# Redesigning a minibinder for RNA 2',3'-cyclic phosphodiesterase

The target was RNA 2',3'-cyclic phosphodiesterase from Streptomyces.

Target sequence: MRLFAAVLPPEPVLDELTTAVRELHHLPGAGRLRWTDPGGWHLVLAFFGDVPPERVPELRERLGRVAGRHDRHQLSLTGGGRFAQRVLWAGVAGQVGALRGLAAASTAAGRHSGIALDDHRPYHPHLTIARGRDRVDLTPYASALTDVAGTPWTVTGFTLLRSHLPAEGLPGQRPRYEPLASYPLRQATPNGPAGKG

Starting binder sequence: MSMKDLLNDFFDREDDDESDQILYQMLQAAEEVERKAPGSLEEIKRFLKALADRNRRGKITLREVNDLFRDAVDAVINQ

Predicted structure:
Amino acid sequence: MRLFAAVLPPEPVLDELTTAVRELHHLPGAGRLRWTDPGGWHLVLAFFGDVPPERVPELRERLGRVAGRHDRHQLSLTGGGRFAQRVLWAGVAGQVGALRGLAAASTAAGRHSGIALDDHRPYHPHLTIARGRDRVDLTPYASALTDVAGTPWTVTGFTLLRSHLPAEGLPGQRPRYEPLASYPLRQATPNGPAGKG
Amino acid sequence: MSMKDLLNDFFDREDDDESDQILYQMLQAAEEVERKAPGSLEEIKRFLKALADRNRRGKITLREVNDLFRDAVDAVINQ
């Protein structure tokens, strides 16, 4: 099973992003980009790859323990950027340290479930909205995303998802994402741990 | 051809979330070579081209390319 853990922004935030992406379609050359379907808009925490079904129960249990040890936190979709001329993404601001901690813990849960993962690699929180092809120039699109300022939301949980890759030879198919489990995060207390240095 | 151009060409047909994060990780590794071991940059470019060829021929996976590339970068920056 091809599995990953992700934060799914709530519908009002996705509606704001839809409006911003619509404005990008007015830029020259927008038809040359491969725009991500809104049903695939998510913030990846960890990508587990092809997980043998016998390891999935342990992975689910460990992700549940990760959720129980990590607090709810606030994020916003803010700005954007690109990776080379290949990936156009919306950026993330707010309590990004909490998001990074959750991503690292999710990766460790995968590794402890017997999945071959390297947990020393850099992590860049992002929401992919399009991919380039044939050396298209993403710079004008990334520059236009600078003005994105999404409404902050509270991350209350994360989801274990299965990706279903398109069958070869079937035109027009896109990856489908099946939620397998949802994990509520711990409710943060107003006074938090005292004396943390 | 720059490292960014090579990576852009290599990832031209990748369309999933794993490839996005792998591309970011490889871009960061390439930047480390440029900053910490610029004299090794041409060697690393040749290695990346070899990895890309092996991947296109189905000899190694994209995850294996990322791992081997990171190992090669570590070897040159820790000299």
């Amino acid at each position: 099973m091809r599995l990953f853990a992700a934060v799914l922004p709530p519908e009002p935030v996705l509606d704001e992003l839809t409006t911003a992406v619509r404005e990008l379609h007015h830029l020259p050359g927008a038809g040359r980009l491969r725009w991500t379907d809104p049903g695939g808009w998510h913030l990846v925490l960890a990508f587990f790859g092809d997980v043998p079904p016998e390891r999935v129960p342990e992975l689910r249990e460990r992700l549940g323990r990760v959720a129980g040890r990590h607090d709810r936190h606030q994020l916003s979709l803010t700005g954007g950027g690109r990776f080379a001329q290949r990936v156009l993404w919306a950026g993330v601001a707010g309590q990004v340290g909490a998001l990074r901690g959750l991503a690292a813990a999710s990766t460790a849960a995968g590794r402890h479930s017997g999945i071959a993962l390297d947990d020393h690699r850099p992590y860049h929180p992002h929401l992919t909205i399009a991919r380039g092809r044939d050396r298209v120039d993403l710079t004008p699109y990334a520059s236009a995303l600078t003005d994105v300022a999404g409404t902050p939301w509270t991350v209350t949980g994360f989801t274990l998802l299965r990706s279903h890759l398109p069958a070869e030879g079937l035109p027009g198919q896109r990856p489908r994402y099946e939620p397998l489990a949802s994990y509520p995060l711990r409710q943060a207390t107003p006074n938090g741990p005292a004396g943390k240095g | 051809m720059s490292m960014k151009d090579l990576l852009n060409d290599f990832f031209d047909r990748e369309d999933d979330d794993e490839s996005d994060q792998i591309l970011y990780q490889m871009l960061q590794a390439a930047e480390e070579v440029e900053r910490k071991a610029p004299g090794s940059l041409e060697e690393i470019k040749r290695f990346l081209k070899a990895l890309a060829d092996r991947n296109r021929r189905g000899k190694i996976t994209l995850r294996e390319v990322n791992d081997l590339f990171r190992d090669a970068v570590d070897a040159v920056i820790n000299q």

All structures here were modelled, and every effect on binding was predicted from those models rather than measured.

## Trial 1: L23M

L23M, in the binder's second helix, was expected to hurt binding. Leucine had rested against the target's F83 and R86, while methionine kept only R86. The branched leucine probably fitted the aromatic ring better. The starting design remained the parent sequence, the best design so far and the basis for the next trial.

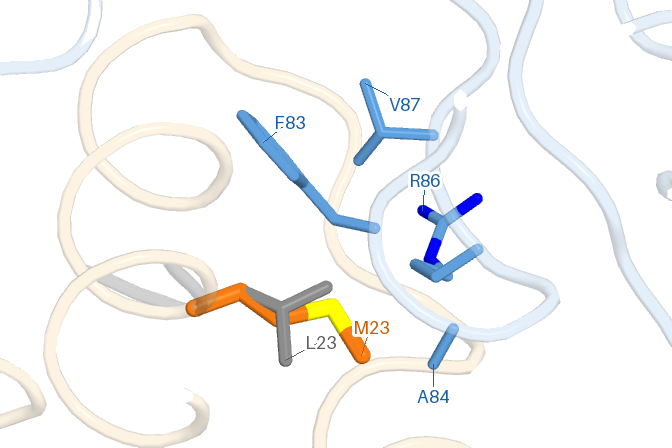
L23M with the old side chain in gray, the new one in orange, and target residues F83, A84, R86 and V87 in blue. In every panel, a dashed line is a polar contact in that particular model; some don't hold up in repeat predictions, and the text doesn't count them.

## Trial 2: F11D

Predicted binding was about the same with F11D, in the first helix. The binder lost the ring that lay against target R86 but kept its hydrogen bond to that residue, which came from the backbone and needed no ring. Binder F10 gained a similar bond, while binder D12 lost touch with target R133 and D134. The change was not kept.

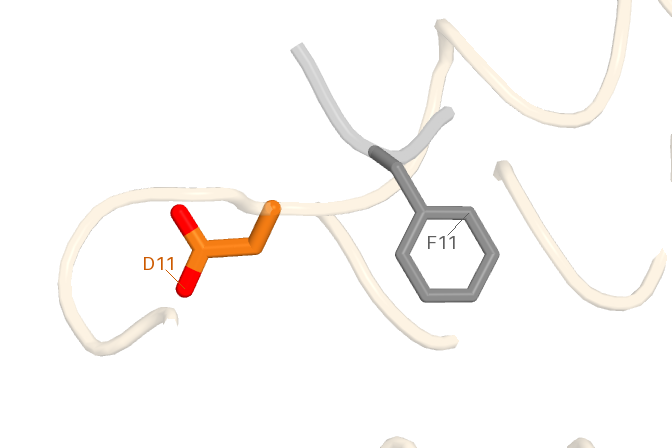
F11D, with the old binder overlaid on the new pose.

## Trial 3: R63Y

In the fourth helix, R63Y was expected to hurt. Arginine had hydrogen-bonded to the backbone of target A116, whereas tyrosine leaned on target F47 and G49. That was apparently a poor exchange, and arginine stayed.

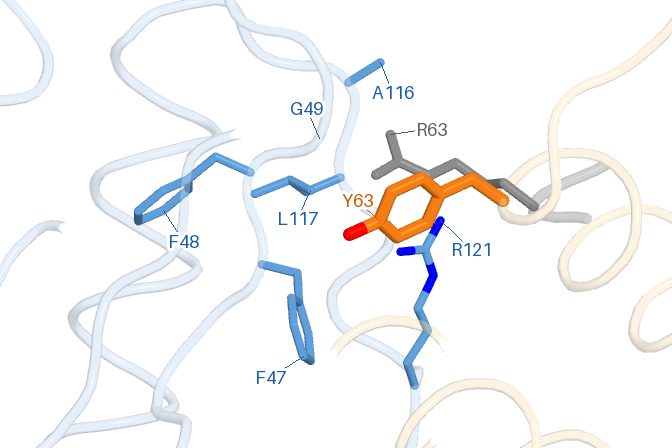
R63Y among target residues F47, F48, G49, A116, L117 and R121.

## Trial 4: L23Y

L23Y was expected to hurt a great deal. Tyrosine met target A84 and R86 but, like methionine, lost F83. The binder also shifted, gaining some contacts while its N8 came away from target Q85. The ring may have been too bulky for the space leucine filled, and the change was dropped.

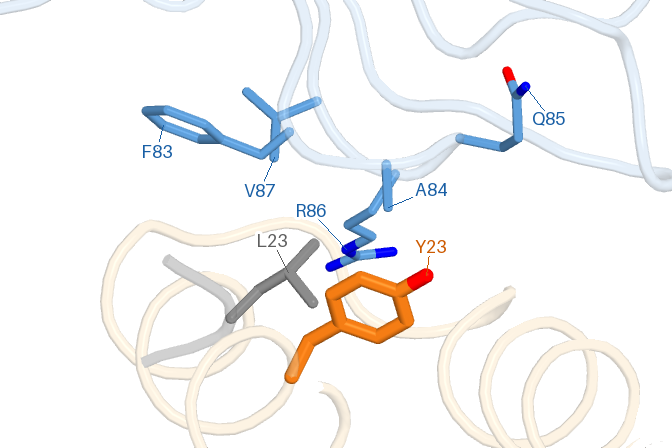
L23Y beside target residues F83 through V87.

## Trial 5: R13W

R13W, in the loop after the binder's first helix, was expected to make little difference. Arginine had only grazed target R86 and R133. Tryptophan settled against R86, but binder D12 lost its contacts with target R133 and D134, perhaps cancelling the gain. The parent sequence stood.

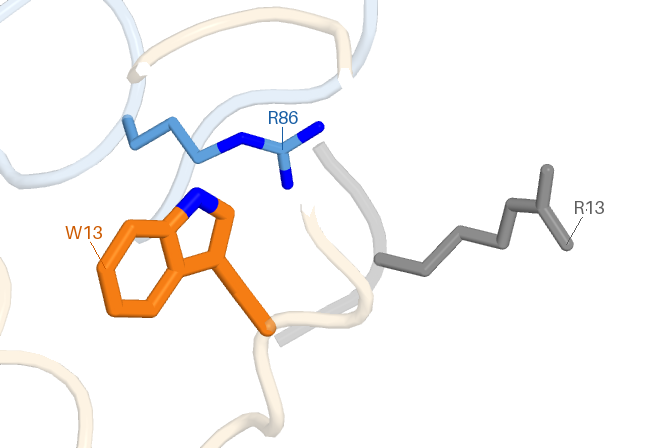
R13W near target R86, with the old binder overlaid on the new pose.

## Trial 6: E18K

The charge reversal E18K, in the second helix, was expected to weaken binding. Both side chains lay against target F47, but only glutamate formed a salt bridge with target R2. Replacing that attraction with a positive charge near an arginine was the likely cost, and glutamate was retained.

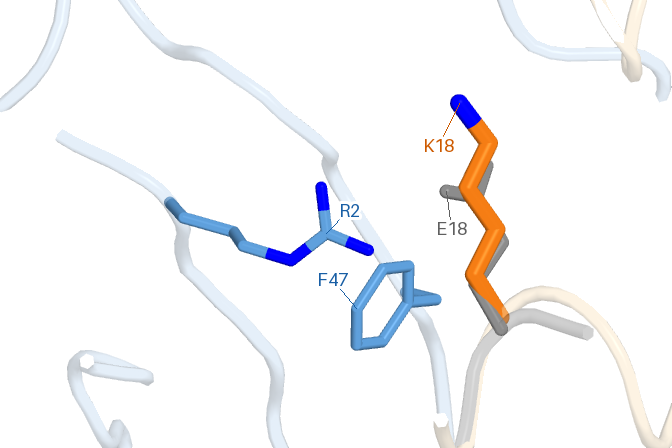
E18K with target residues R2 and F47.

## Trial 7: D9E and E18R

Together, D9E and E18R were expected to hurt. In the first helix, binder D9 had formed a salt bridge with target R135, yet the longer glutamate found no lasting partner despite having the same charge. Arginine at binder position 18 kept target F47 and lost the bridge to R2. Either loss could have been responsible, and neither change was kept.

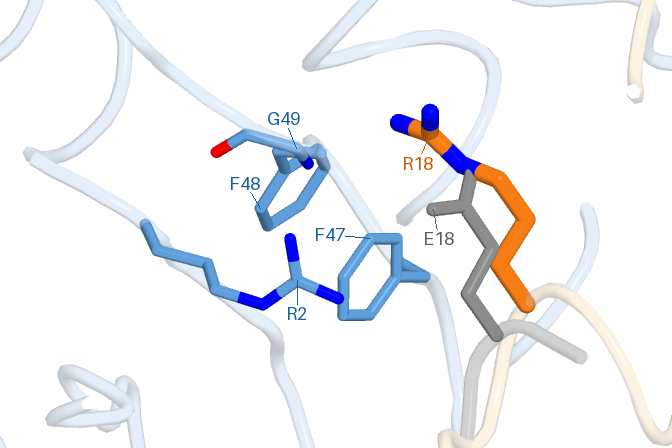
E18R with target residues R2, F47, F48 and G49.

## Trial 8: R70Q

R70Q, in the fourth helix, was expected to be neutral. Glutamine sat against target R121 as arginine had, suggesting that this contact did not depend on charge. The parent sequence was left alone.

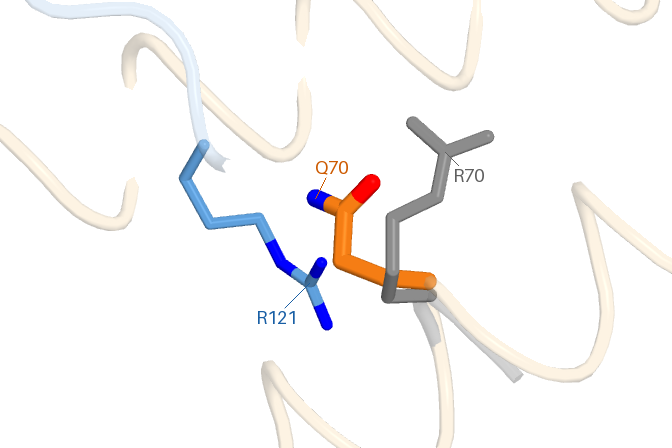
R70Q next to target R121.

## Trial 9: L27F

A large loss of binding was predicted for L27F, in the second helix. Leucine had nestled against target F83 and A84. With phenylalanine, the binder could not be placed reliably, so the new contacts were unknown. Crowding by the rigid ring was one possible cause, and the change was discarded.

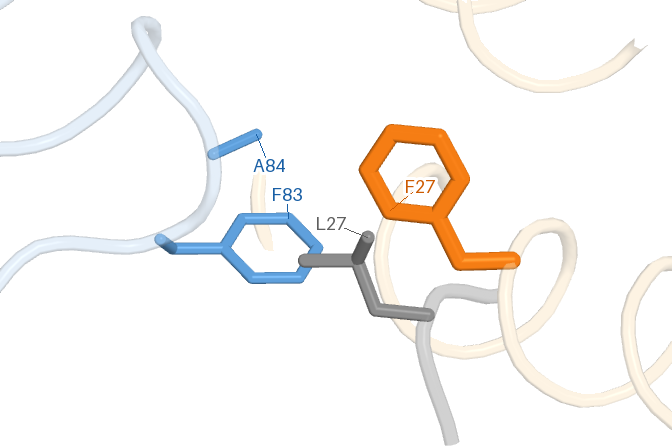
L27F with target residues F83 and A84.

## Trial 10: L27M

L27M was also expected to hurt, though less severely. Methionine still reached target F83 but gave up A84. Taken with the phenylalanine result, this suggested that the site preferred leucine's compact shape and that hydrophobicity alone was not enough. Leucine stayed.

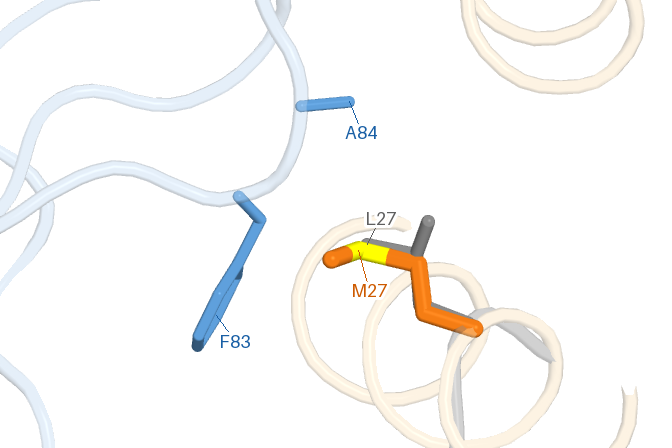
L27M with target residues F83 and A84.

## Trial 11: N66D

N66D, in the fourth helix, was expected to hurt binding. A hydrogen bond to target R121 became a salt bridge, which by itself did not explain the result. Losses elsewhere may have mattered, including binder Q21's contact with target Y123 and binder D15's backbone bond to target R131. The change was set aside.

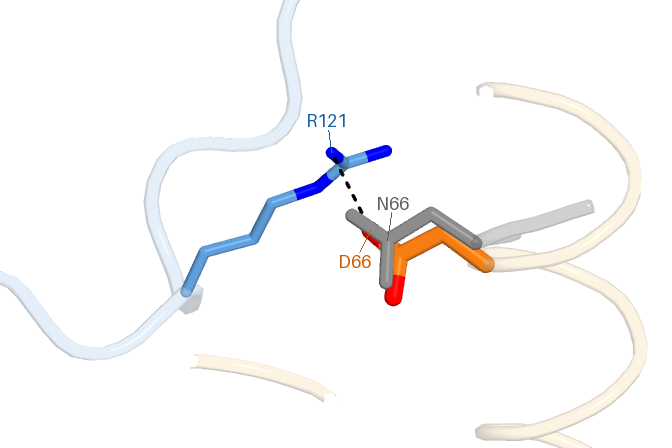
N66D next to target R121.

## Trial 12: D9S

D9S was expected to hurt badly. The salt bridge to target R135 disappeared, and serine merely brushed target R86. Binder D12 also lost target R133 and D134, but that had happened in neutral trials too, making the missing bridge the likelier cause. The parent sequence kept its aspartate.

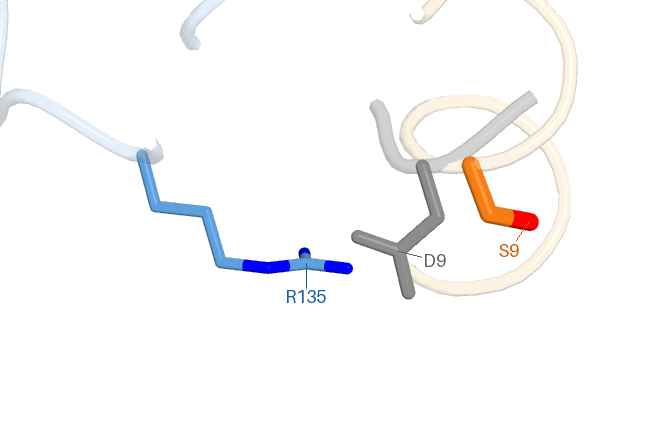
D9S with target R135.

## Trial 13: Q21G

Q21G, in the second helix, was expected to help. Glutamine had touched target Y123, while glycine made no persistent contact. The contacts did not explain the gain, especially as glycine tends to destabilize helices, although the polar glutamine may have suited this aromatic patch poorly. This variant became the parent sequence.

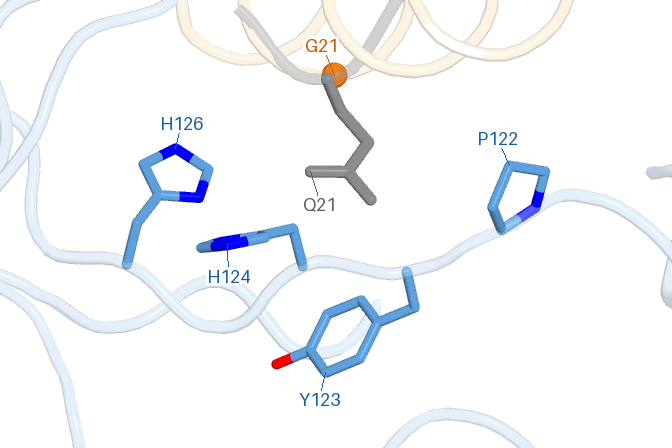
Q21G with target residues P122, Y123, H124 and H126.

## Trial 14: D9V and Y24M

The pair D9V and Y24M was expected to hurt severely. In the parent sequence, D9 bridged to target R135, and Y24 in the second helix lay among target F83, P122, Y123 and H124. The variant gave no dependable model of the complex. Losing the aspartate might have been enough, judging by D9S, so the cost of Y24M could not be separated out. Both changes were dropped.

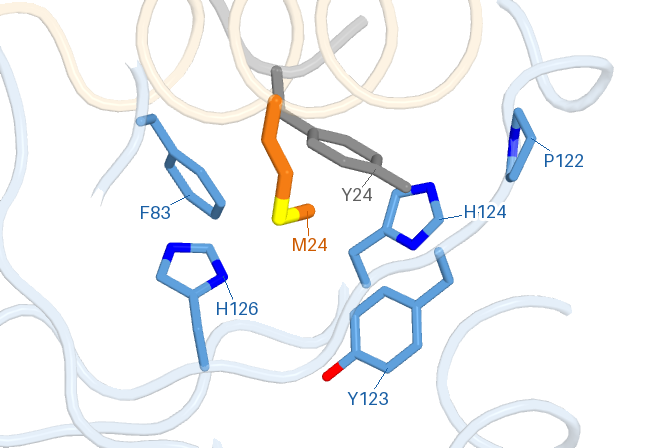
Y24M among target residues F83, P122, Y123, H124 and H126.

## Trial 15: R63K

R63K left predicted binding essentially unchanged. In this parent sequence, arginine only skimmed target F47, F48, G49 and A116. Lysine touched A116 and hydrogen-bonded to its backbone. Either long, positive side chain seemed acceptable, and arginine remained.

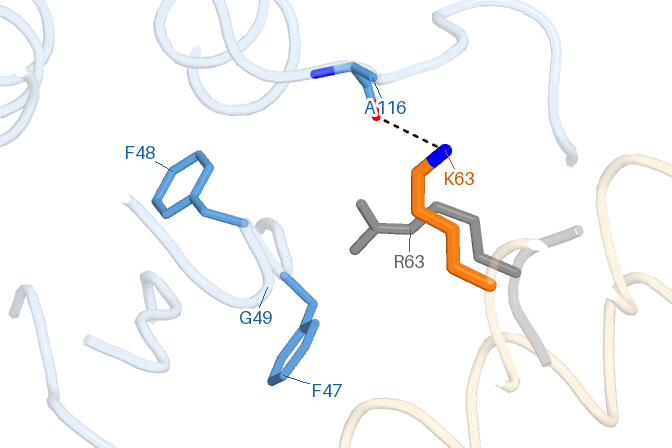
R63K with target residues F47, F48, G49 and A116.

## Trial 16: D17S

At the start of the second helix, D17S was expected to help. Aspartate had hydrogen-bonded to target H42 and Y177 and pressed against H42 and V44. Serine kept just the bond to H42. A small hydroxyl may have supplied that bond without the cost of stripping water from a charged group. The change joined Q21G in the parent sequence.

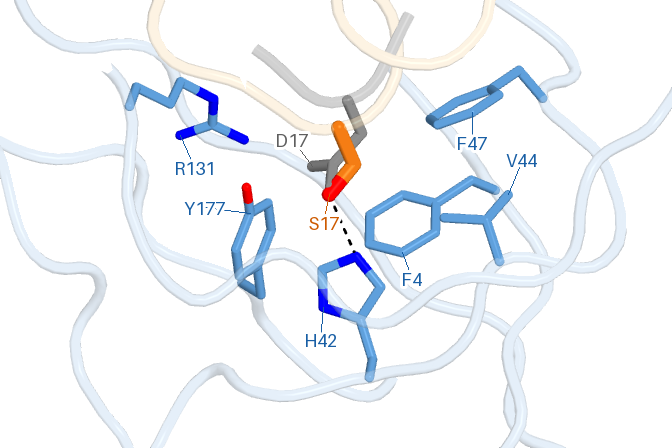
D17S among target residues F4, H42, V44, F47, R131 and Y177.

## Trial 17: K4E and G21M

K4E and G21M together were expected to strengthen binding. In the first helix, lysine had lacked a stable partner, whereas glutamate formed a salt bridge with target R82 and touched A84. Methionine reached target F47, Y123 and H126, placing a flexible, nonpolar chain among rings that glycine had left untouched. Binder D16, S17 and R63 also gained hydrogen bonds, though D16 lost its backbone bond to target R131.

Both changes made chemical sense, but neither was tested alone, so the credit belonged to the pair. Both were carried forward.

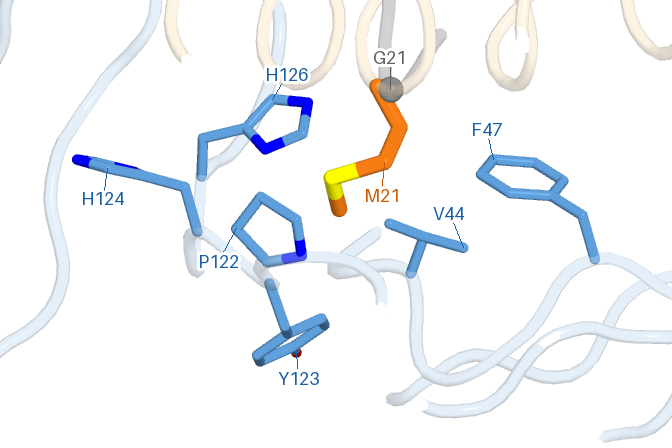
G21M among target residues V44, F47, P122, Y123, H124 and H126.

## Trial 18: E18W

E18W was expected to hurt. Tryptophan lay against target R2 and F47 but could not replace the salt bridge to R2, and binder S17 lost its own contact with F47. As with lysine and arginine here, the missing negative charge was a plausible cause. The change was not kept.

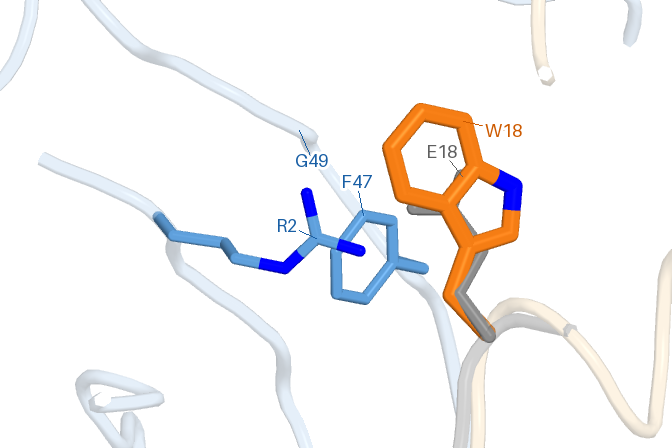
E18W with target residues R2, F47 and G49.

## The final design

The best design came from trial 17 and differed from the start by K4E, D17S and Q21M, the last reached by way of glycine. It was predicted to bind far better than the starting binder, with a confidently modelled interface.

Final binder sequence: MSMEDLLNDFFDREDDSESDMILYQMLQAAEEVERKAPGSLEEIKRFLKALADRNRRGKITLREVNDLFRDAVDAVINQ

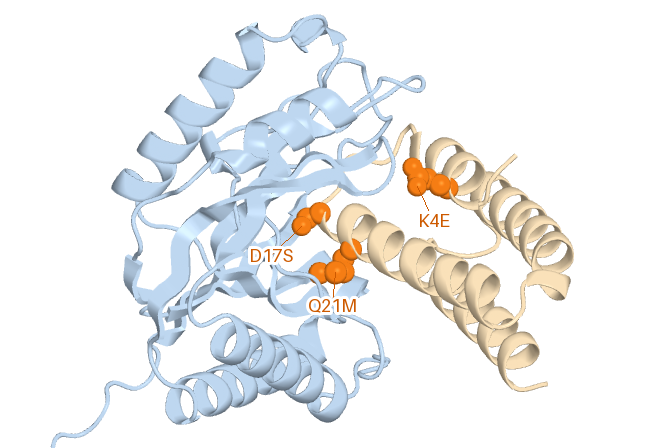
The final complex, with the target in pale blue, the binder in pale orange and the side chains that differ from the start as orange spheres.

## What this target wants from a binder

The predictions favored acidic side chains facing the target's arginines. The clearest cases were binder D9 with target R135 and binder E18 with target R2, since every variant that replaced either fared worse. In the final model, binder E4, D15, D16, D20 and D67 also paired with target R82, R34, R2, R131 and R121, respectively, though none of these bridges was tested alone. Negative charge was not favored everywhere: neutral hydrogen-bonding residues did better than aspartate at binder positions 17 (serine) and 66 (asparagine).

Along the binder's second helix, the predictions favored closely fitting nonpolar groups. Leucine was preferred at positions 23 and 27, against target F83, where methionine was worse and aromatic replacements far worse. Binder Y24 covered the neighboring surface, though its own contribution was never isolated. At position 21, glycine beat glutamine, and methionine among the target's aromatic rings did better still when accompanied by K4E.

Binder positions 11, 13 and 70 tolerated the changes tried, and position 63 accepted lysine but not tyrosine. Above all, the predictions argued against removing the acids at binder positions 9 and 18 or putting bulky rings in place of the leucines at 23 and 27.